The target is a CENP-V/GFA domain-containing protein from Alphaproteobacteria.

Target sequence: MPDDDLITCSCLCGAVRFQITRPPKLNSCNCSACRRYGALWGYSPPTNARFLQGEDHTVPYLRGEKSLAFHHCATCGCVTHWQGQADDNRAFNLRLADDPRAIDGIRIRQFDGADNWTFLD

Starting nanobody binder, numbered sequentially along the chain: DVQLVESGGGLVQAGGSLRLSCAASGFTFSMSGMYWGRQAPGKGREWVSFISPGGDRIAYASSVKGRFTISRDNAKNTLYLQMNNLKPEDTALYYCAKAFGNFPDDEFASWGQGTQVTVSS

The two are predicted to dock like this:
Amino acid sequence: MPDDDLITCSCLCGAVRFQITRPPKLNSCNCSACRRYGALWGYSPPTNARFLQGEDHTVPYLRGEKSLAFHHCATCGCVTHWQGQADDNRAFNLRLADDPRAIDGIRIRQFDGADNWTFLD
Amino acid sequence: DVQLVESGGGLVQAGGSLRLSCAASGFTFSMSGMYWGRQAPGKGREWVSFISPGGDRIAYASSVKGRFTISRDNAKNTLYLQMNNLKPEDTALYYCAKAFGNFPDDEFASWGQGTQVTVSS
């Protein structure tokens, strides 16, 4: 892949690192969990993503209907991704980009998970 | 392989009712969020309704709220859409879709071939 298509992300302490091909959009959700995490979700699939290190250094948190788990670094607490519990679907938190400018220009969709369960934009 | 098969479409007079069904296989239906979407001729896909895996969270597009009711039967792996007080603008190909996690994201959903609903004035 060309280097300009890859976004490298790390938690604050550096123990968990991943790469994701620049996604065509990111989702921002205002629900109780996502607004507290401040996450910008890049989906995999369809975007290619892989851990460079520390995938086993995260702690899962299941809530609600427990269809997915939010993961955070066991050391510094950064929310790195969520993982579907019955499939291979993941979303990665691109707030963790090593270069914060790497996500500039990516369309951010605003999702109203708190009230109407629909996109606001 | 995810398979979603819609049925129950047809021709109906304005003000009438139809009930759509979606038979699901190839994934754990009870752990997946599900959508109904629609596509009118010459238009893009439009989100219609969402239901969470356990049925605890339900959402509707504003254009159908109060007229359409989404439901699911996890024992039968079947998703339903009850459509009342149908209008000519509801004419579309209706499809069900499997969510990534619990968010509506039509770019990443698996969906069926659809069932045609035609509402005459």

All structures and binding effects described here are predicted by computation, and none has been measured.

## Round 1: F100Y

Q: What does F100Y, which adds a hydroxyl to a ring in the binder's CDR3, do to the starting design?

A: The variant ranks lower and is set aside. Neither version can be placed reliably on the target, so contacts cannot explain the difference.

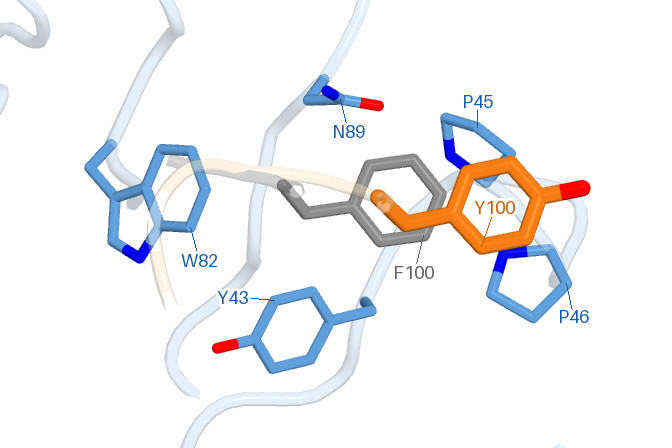
F100Y near target Tyr43, Trp82 and Asn89, with the old side chain gray, the new one orange and target residues blue. Each close-up shows one of several predicted models, with close polar atoms joined by dashes; the discussion ignores those that don't recur across predictions.

## Round 2: P53N

Q: How does the binder fare when P53N replaces a rigid CDR2 proline with polar asparagine?

A: The predicted effect is negative. The binding position remains uncertain, leaving no structural explanation.

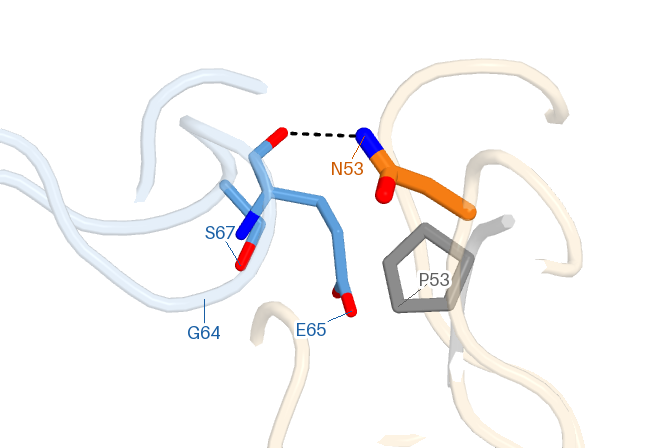
P53N with target Gly64, Glu65 and Ser67.

## Round 3: P53Y

Q: What about a large aromatic side chain at the same position, P53Y?

A: Predicted affinity falls, and Pro53 stays. Again there is no dependable model of the interface to interpret.

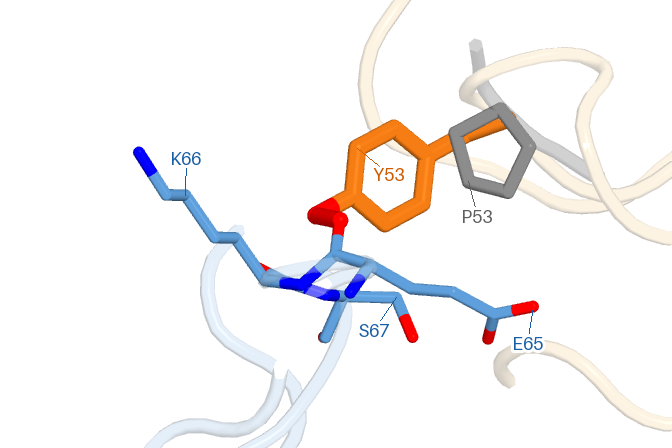
P53Y with target Glu65, Lys66 and Ser67.

## Round 4: D56K

Q: What follows when D56K reverses a charge in CDR2?

A: Predicted affinity rises sharply, and this variant becomes the parent sequence for subsequent edits. The binder now adopts a defined position, with Lys56 resting against target Glu65 and making a backbone hydrogen bond to it. No salt bridge appears, so the benefit may come from removing repulsion between two acidic side chains.

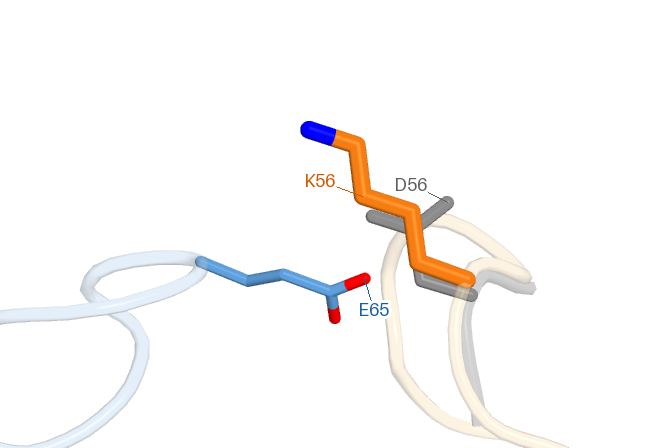
D56K beside target Glu65.

## Round 5: R57W

Q: Next door in CDR2, how does R57W, from arginine to tryptophan, compare with the parent sequence?

A: It ranks far lower. Binder Arg57 hydrogen-bonds to the backbone of target Gly113 and Ala114, whereas the tryptophan variant has no reliable placement. A flexible hydrogen-bond donor probably suits this loop better than a bulky ring.

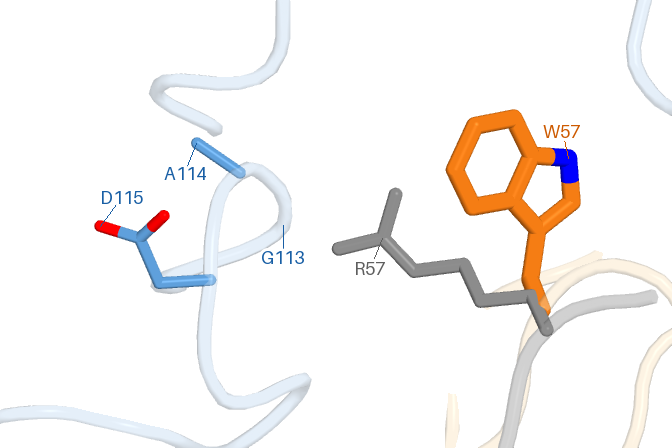
R57W with target Gly113, Ala114 and Asp115.

## Round 6: S52K

Q: What is the effect of S52K, which puts a long, positive side chain in place of a CDR2 serine?

A: The edit is predicted to destabilize the complex greatly. Binder Ser52 hydrogen-bonds to target Glu65. Lysine lies against target Trp117 instead, and binder Lys56 also loses its hold on Glu65. It seems too long for serine's role, despite its complementary charge.

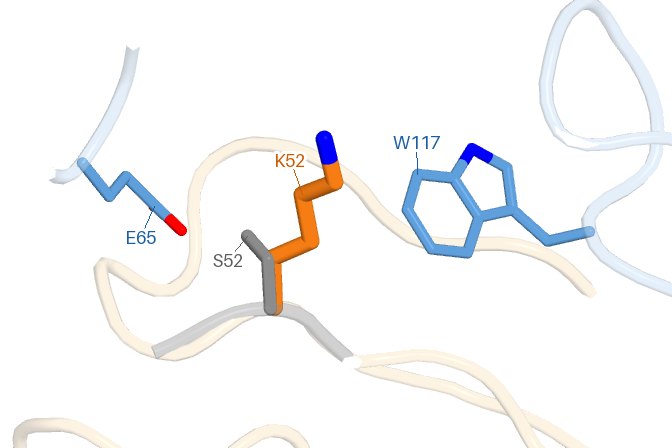
S52K with target Glu65 and Trp117.

## Round 7: F100Y

Q: What does F100Y do in a parent sequence that carries D56K?

A: It ranks higher and is carried forward. Like phenylalanine, binder Tyr100 touches target Tyr43, Trp82 and Asn89, but it adds contact with Pro45 and hydrogen bonds to the target backbone at Ser44, Pro45 and Arg90. The hydroxyl plausibly anchors the ring. The contrast with round 1 suggests that this helps only once the binder has a settled position.

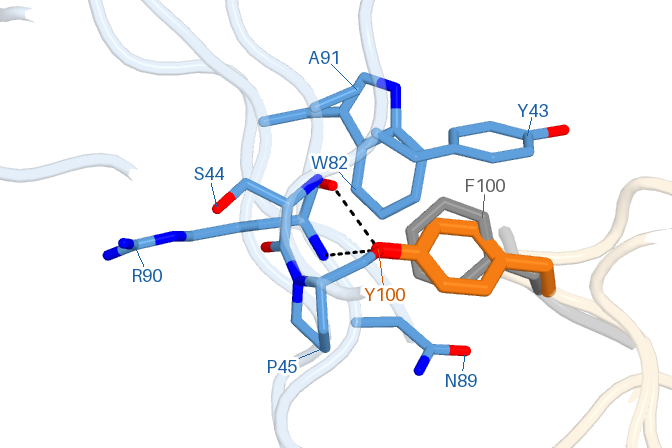
F100Y among target Tyr43, Ser44, Pro45, Trp82, Asn89 and Arg90.

## Round 8: Y100V

Q: How does this CDR3 site respond to a small, branched side chain, Y100V?

A: Predicted affinity falls steeply. Valine still meets target Tyr43 and Asn89, but gives up Pro45, Trp82 and tyrosine's hydrogen bonds to the target backbone. Binder Asp105 also loses its hydrogen bond to target Tyr43. The site appears to favor both the ring's reach and its polar tip.

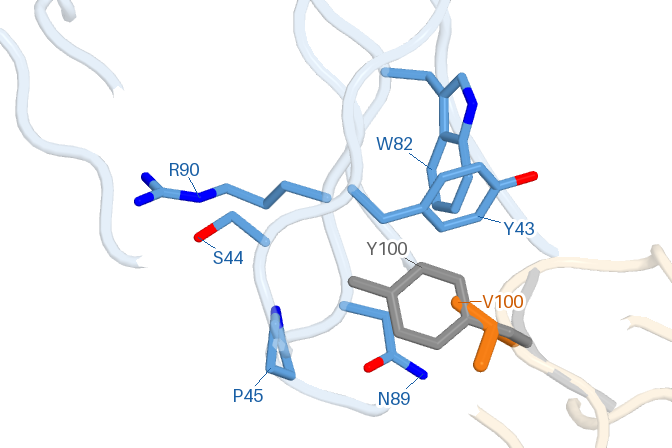
Y100V among target Tyr43, Pro45, Trp82 and Asn89.

## Round 9: P104M

Q: What happens when P104M exchanges a CDR3 proline for flexible methionine?

A: The predicted effect is strongly negative. Binder Pro104 sits against target Phe111 and Trp117; methionine keeps Trp117 but trades Phe111 for Thr118. Proline may both fit this aromatic surface and hold the loop in shape.

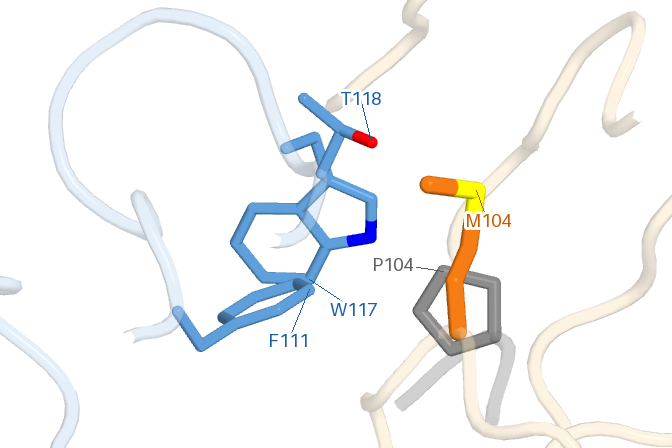
P104M with target Phe111, Trp117 and Thr118.

## Round 10: N102T

Q: N102T swaps one polar CDR3 residue for another. Where does the variant rank?

A: It ranks far lower than the parent sequence. Binder Asn102 hydrogen-bonds to target Ser67 and, through its backbone, to Trp117. Threonine only grazes these residues and target Leu68, probably because its short, branched shape cannot reproduce asparagine's geometry. A new salt bridge from binder Glu107 to target Arg109 does not compensate.

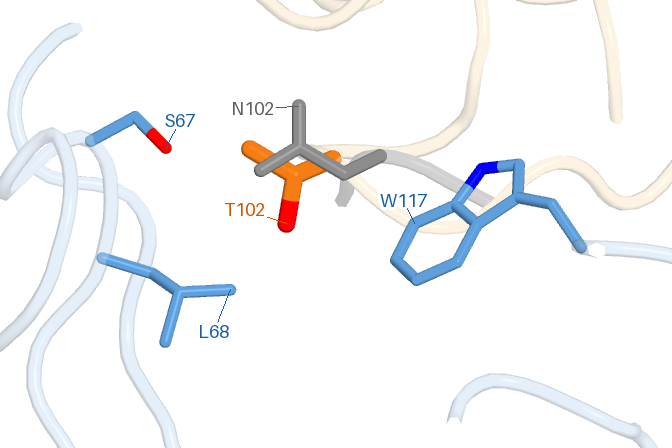
N102T with target Ser67, Leu68 and Trp117.

## Round 11: G101W

Q: What comes of G101W, a change from the smallest residue to the largest within CDR3?

A: A large destabilization of the complex is predicted. Tryptophan gains contact with target Tyr43 and Trp82, but glycine's backbone hydrogen bond to target Asn89 disappears. Binder Tyr100 also loses its bonds to the backbone of target Ser44 and Pro45, suggesting that the added bulk displaces it.

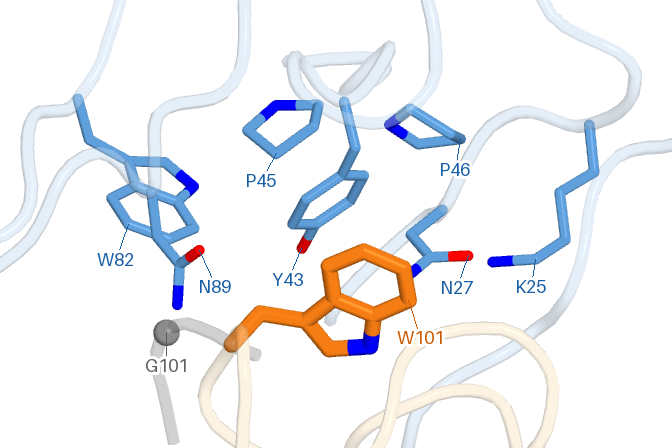
G101W near target Tyr43, Pro45, Trp82 and Asn89.

## Round 12: F103I

Q: How does the complex respond to F103I, which replaces a CDR3 ring with an aliphatic side chain?

A: The edit is predicted to stabilize the complex and joins the parent sequence. Binder Phe103 contacts target Trp82 and Phe111, while isoleucine nestles among Phe111, Trp117 and Phe119. Its compact shape may fit this aromatic cluster better.

Elsewhere, binder Gly55 and Tyr100 gain backbone hydrogen bonds to target Glu65 and Asn89, respectively. Some contacts are lost, including the hydrogen bond from Tyr100 to target Pro45.

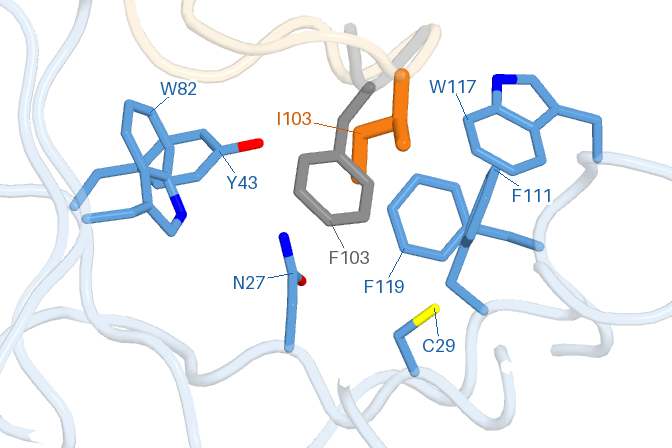
F103I among target Trp82, Phe111, Trp117 and Phe119.

## Round 13: G54P

Q: What does stiffening CDR2 with G54P do?

A: Predicted affinity falls a long way. Binder Gly54 makes a backbone hydrogen bond to target Glu65, and with proline the whole binding arrangement becomes uncertain. Proline lacks a backbone NH and restricts loop geometry, either of which could be responsible.

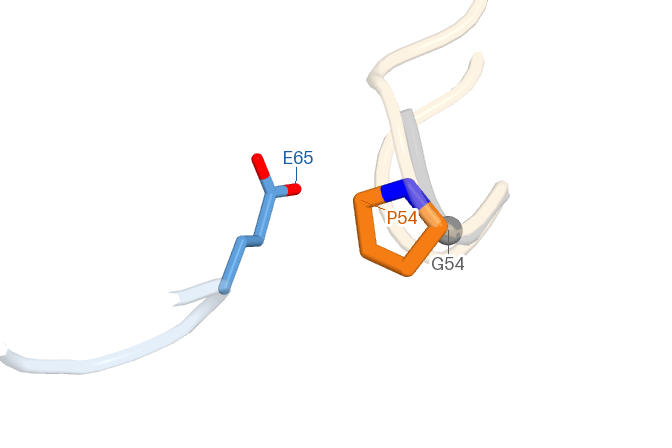
G54P beside target Glu65.

## Round 14: N102M

Q: How does a longer, nonpolar side chain fare in CDR3 with N102M?

A: The variant ranks much lower. Methionine preserves the backbone hydrogen bond to target Trp117 but loses the bond to Ser67 and the contact with Leu68. New salt bridges from binder Glu107 to target Arg107 and Arg109 do not rescue it. Together with N102T, this points to a preference for asparagine's size and amide group.

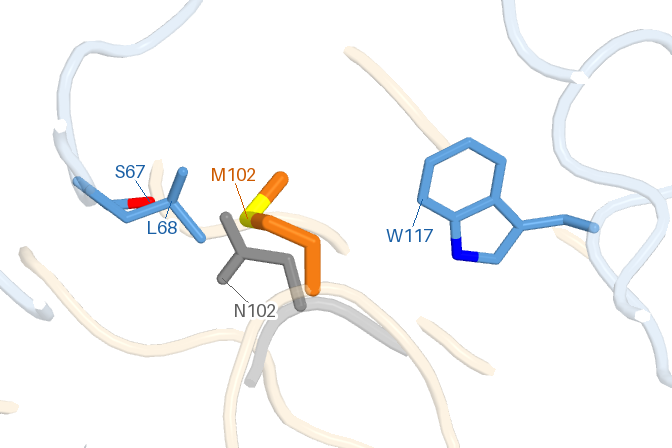
N102M with target Ser67, Leu68 and Trp117.

## Round 15: G54E

Q: What results from G54E, which gives this CDR2 position an acidic side chain?

A: The predicted effect is negative. The backbone hydrogen bond to target Glu65 survives, but the new side chain presses a negative charge against that residue, and binder Gly55 loses its own bond to it. Repulsion is a likely cause, though both substitutions at position 54 may also reflect a need for glycine's flexibility.

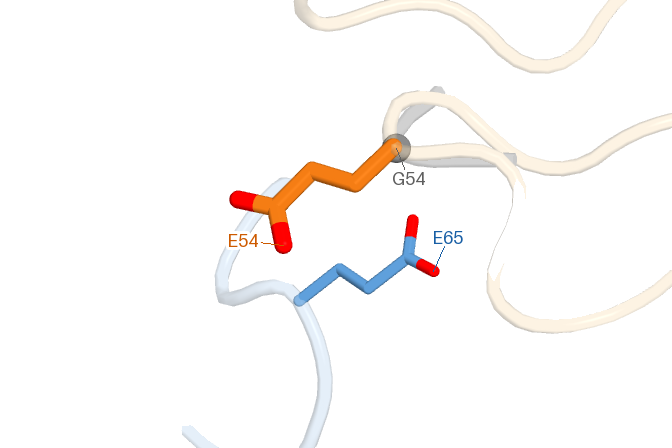
G54E beside target Glu65.

## Round 16: D105N

Q: What if D105N removes a CDR3 charge while keeping nearly the same shape?

A: Predicted affinity falls markedly. Binder Asp105 forms a salt bridge with target Lys25, hydrogen-bonds to Asn27 and Tyr43, and lies against Tyr43 and Phe119. Asparagine merely brushes target Asn27, so the charged carboxylate seems to organize this network.

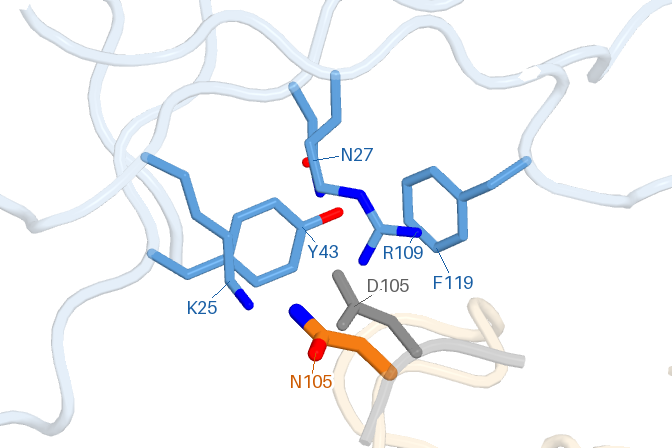
D105N with target Lys25, Asn27, Tyr43 and Phe119.

## The resulting design

The best design carries D56K, F100Y and F103I. It ranks far higher than the start, and its interface is predicted with confidence.

Final sequence: DVQLVESGGGLVQAGGSLRLSCAASGFTFSMSGMYWGRQAPGKGREWVSFISPGGKRIAYASSVKGRFTISRDNAKNTLYLQMNNLKPEDTALYYCAKAYGNIPDDEFASWGQGTQVTVSS

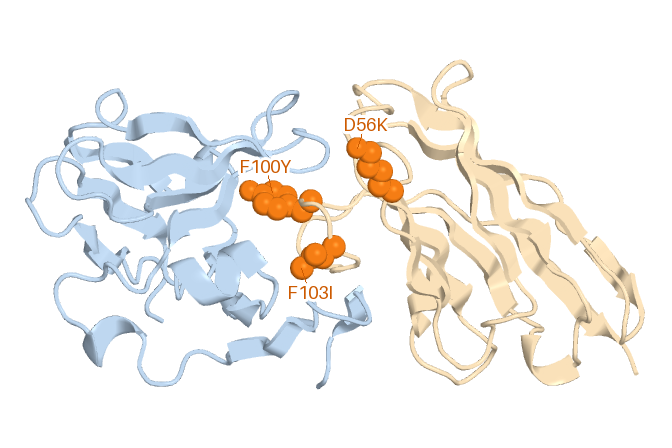
The whole final complex, with the target pale blue, the binder pale orange and the side chains changed by D56K, F100Y and F103I as orange spheres.

## What the predictions favor

In CDR2, the predictions favor a loop that surrounds target Glu65 with hydrogen bonds, from the small side chain of binder Ser52 and the backbones of Gly54, Gly55 and Lys56. Lysine is preferred to aspartate at binder position 56, and arginine to tryptophan at 57, which lies against target Trp117 in the final model.

In CDR3, they favor a hydroxyl-bearing ring at position 100 to reach the target backbone, glycine at 101, and asparagine at 102 to bond with target Ser67. Compact, nonpolar Ile103 and Pro104 on the binder suit the aromatic patch around target Phe111, while binder position 105 calls for a negative charge facing target Lys25.

The predictions argue against acidic residues at binder positions 54 and 56, proline at 54, bulk at 52 or 101, a small aliphatic residue at 100, and methionine in place of Pro104. Even conservative-looking edits to binder Asn102 and Asp105 are disfavored, despite the new contacts that appear elsewhere.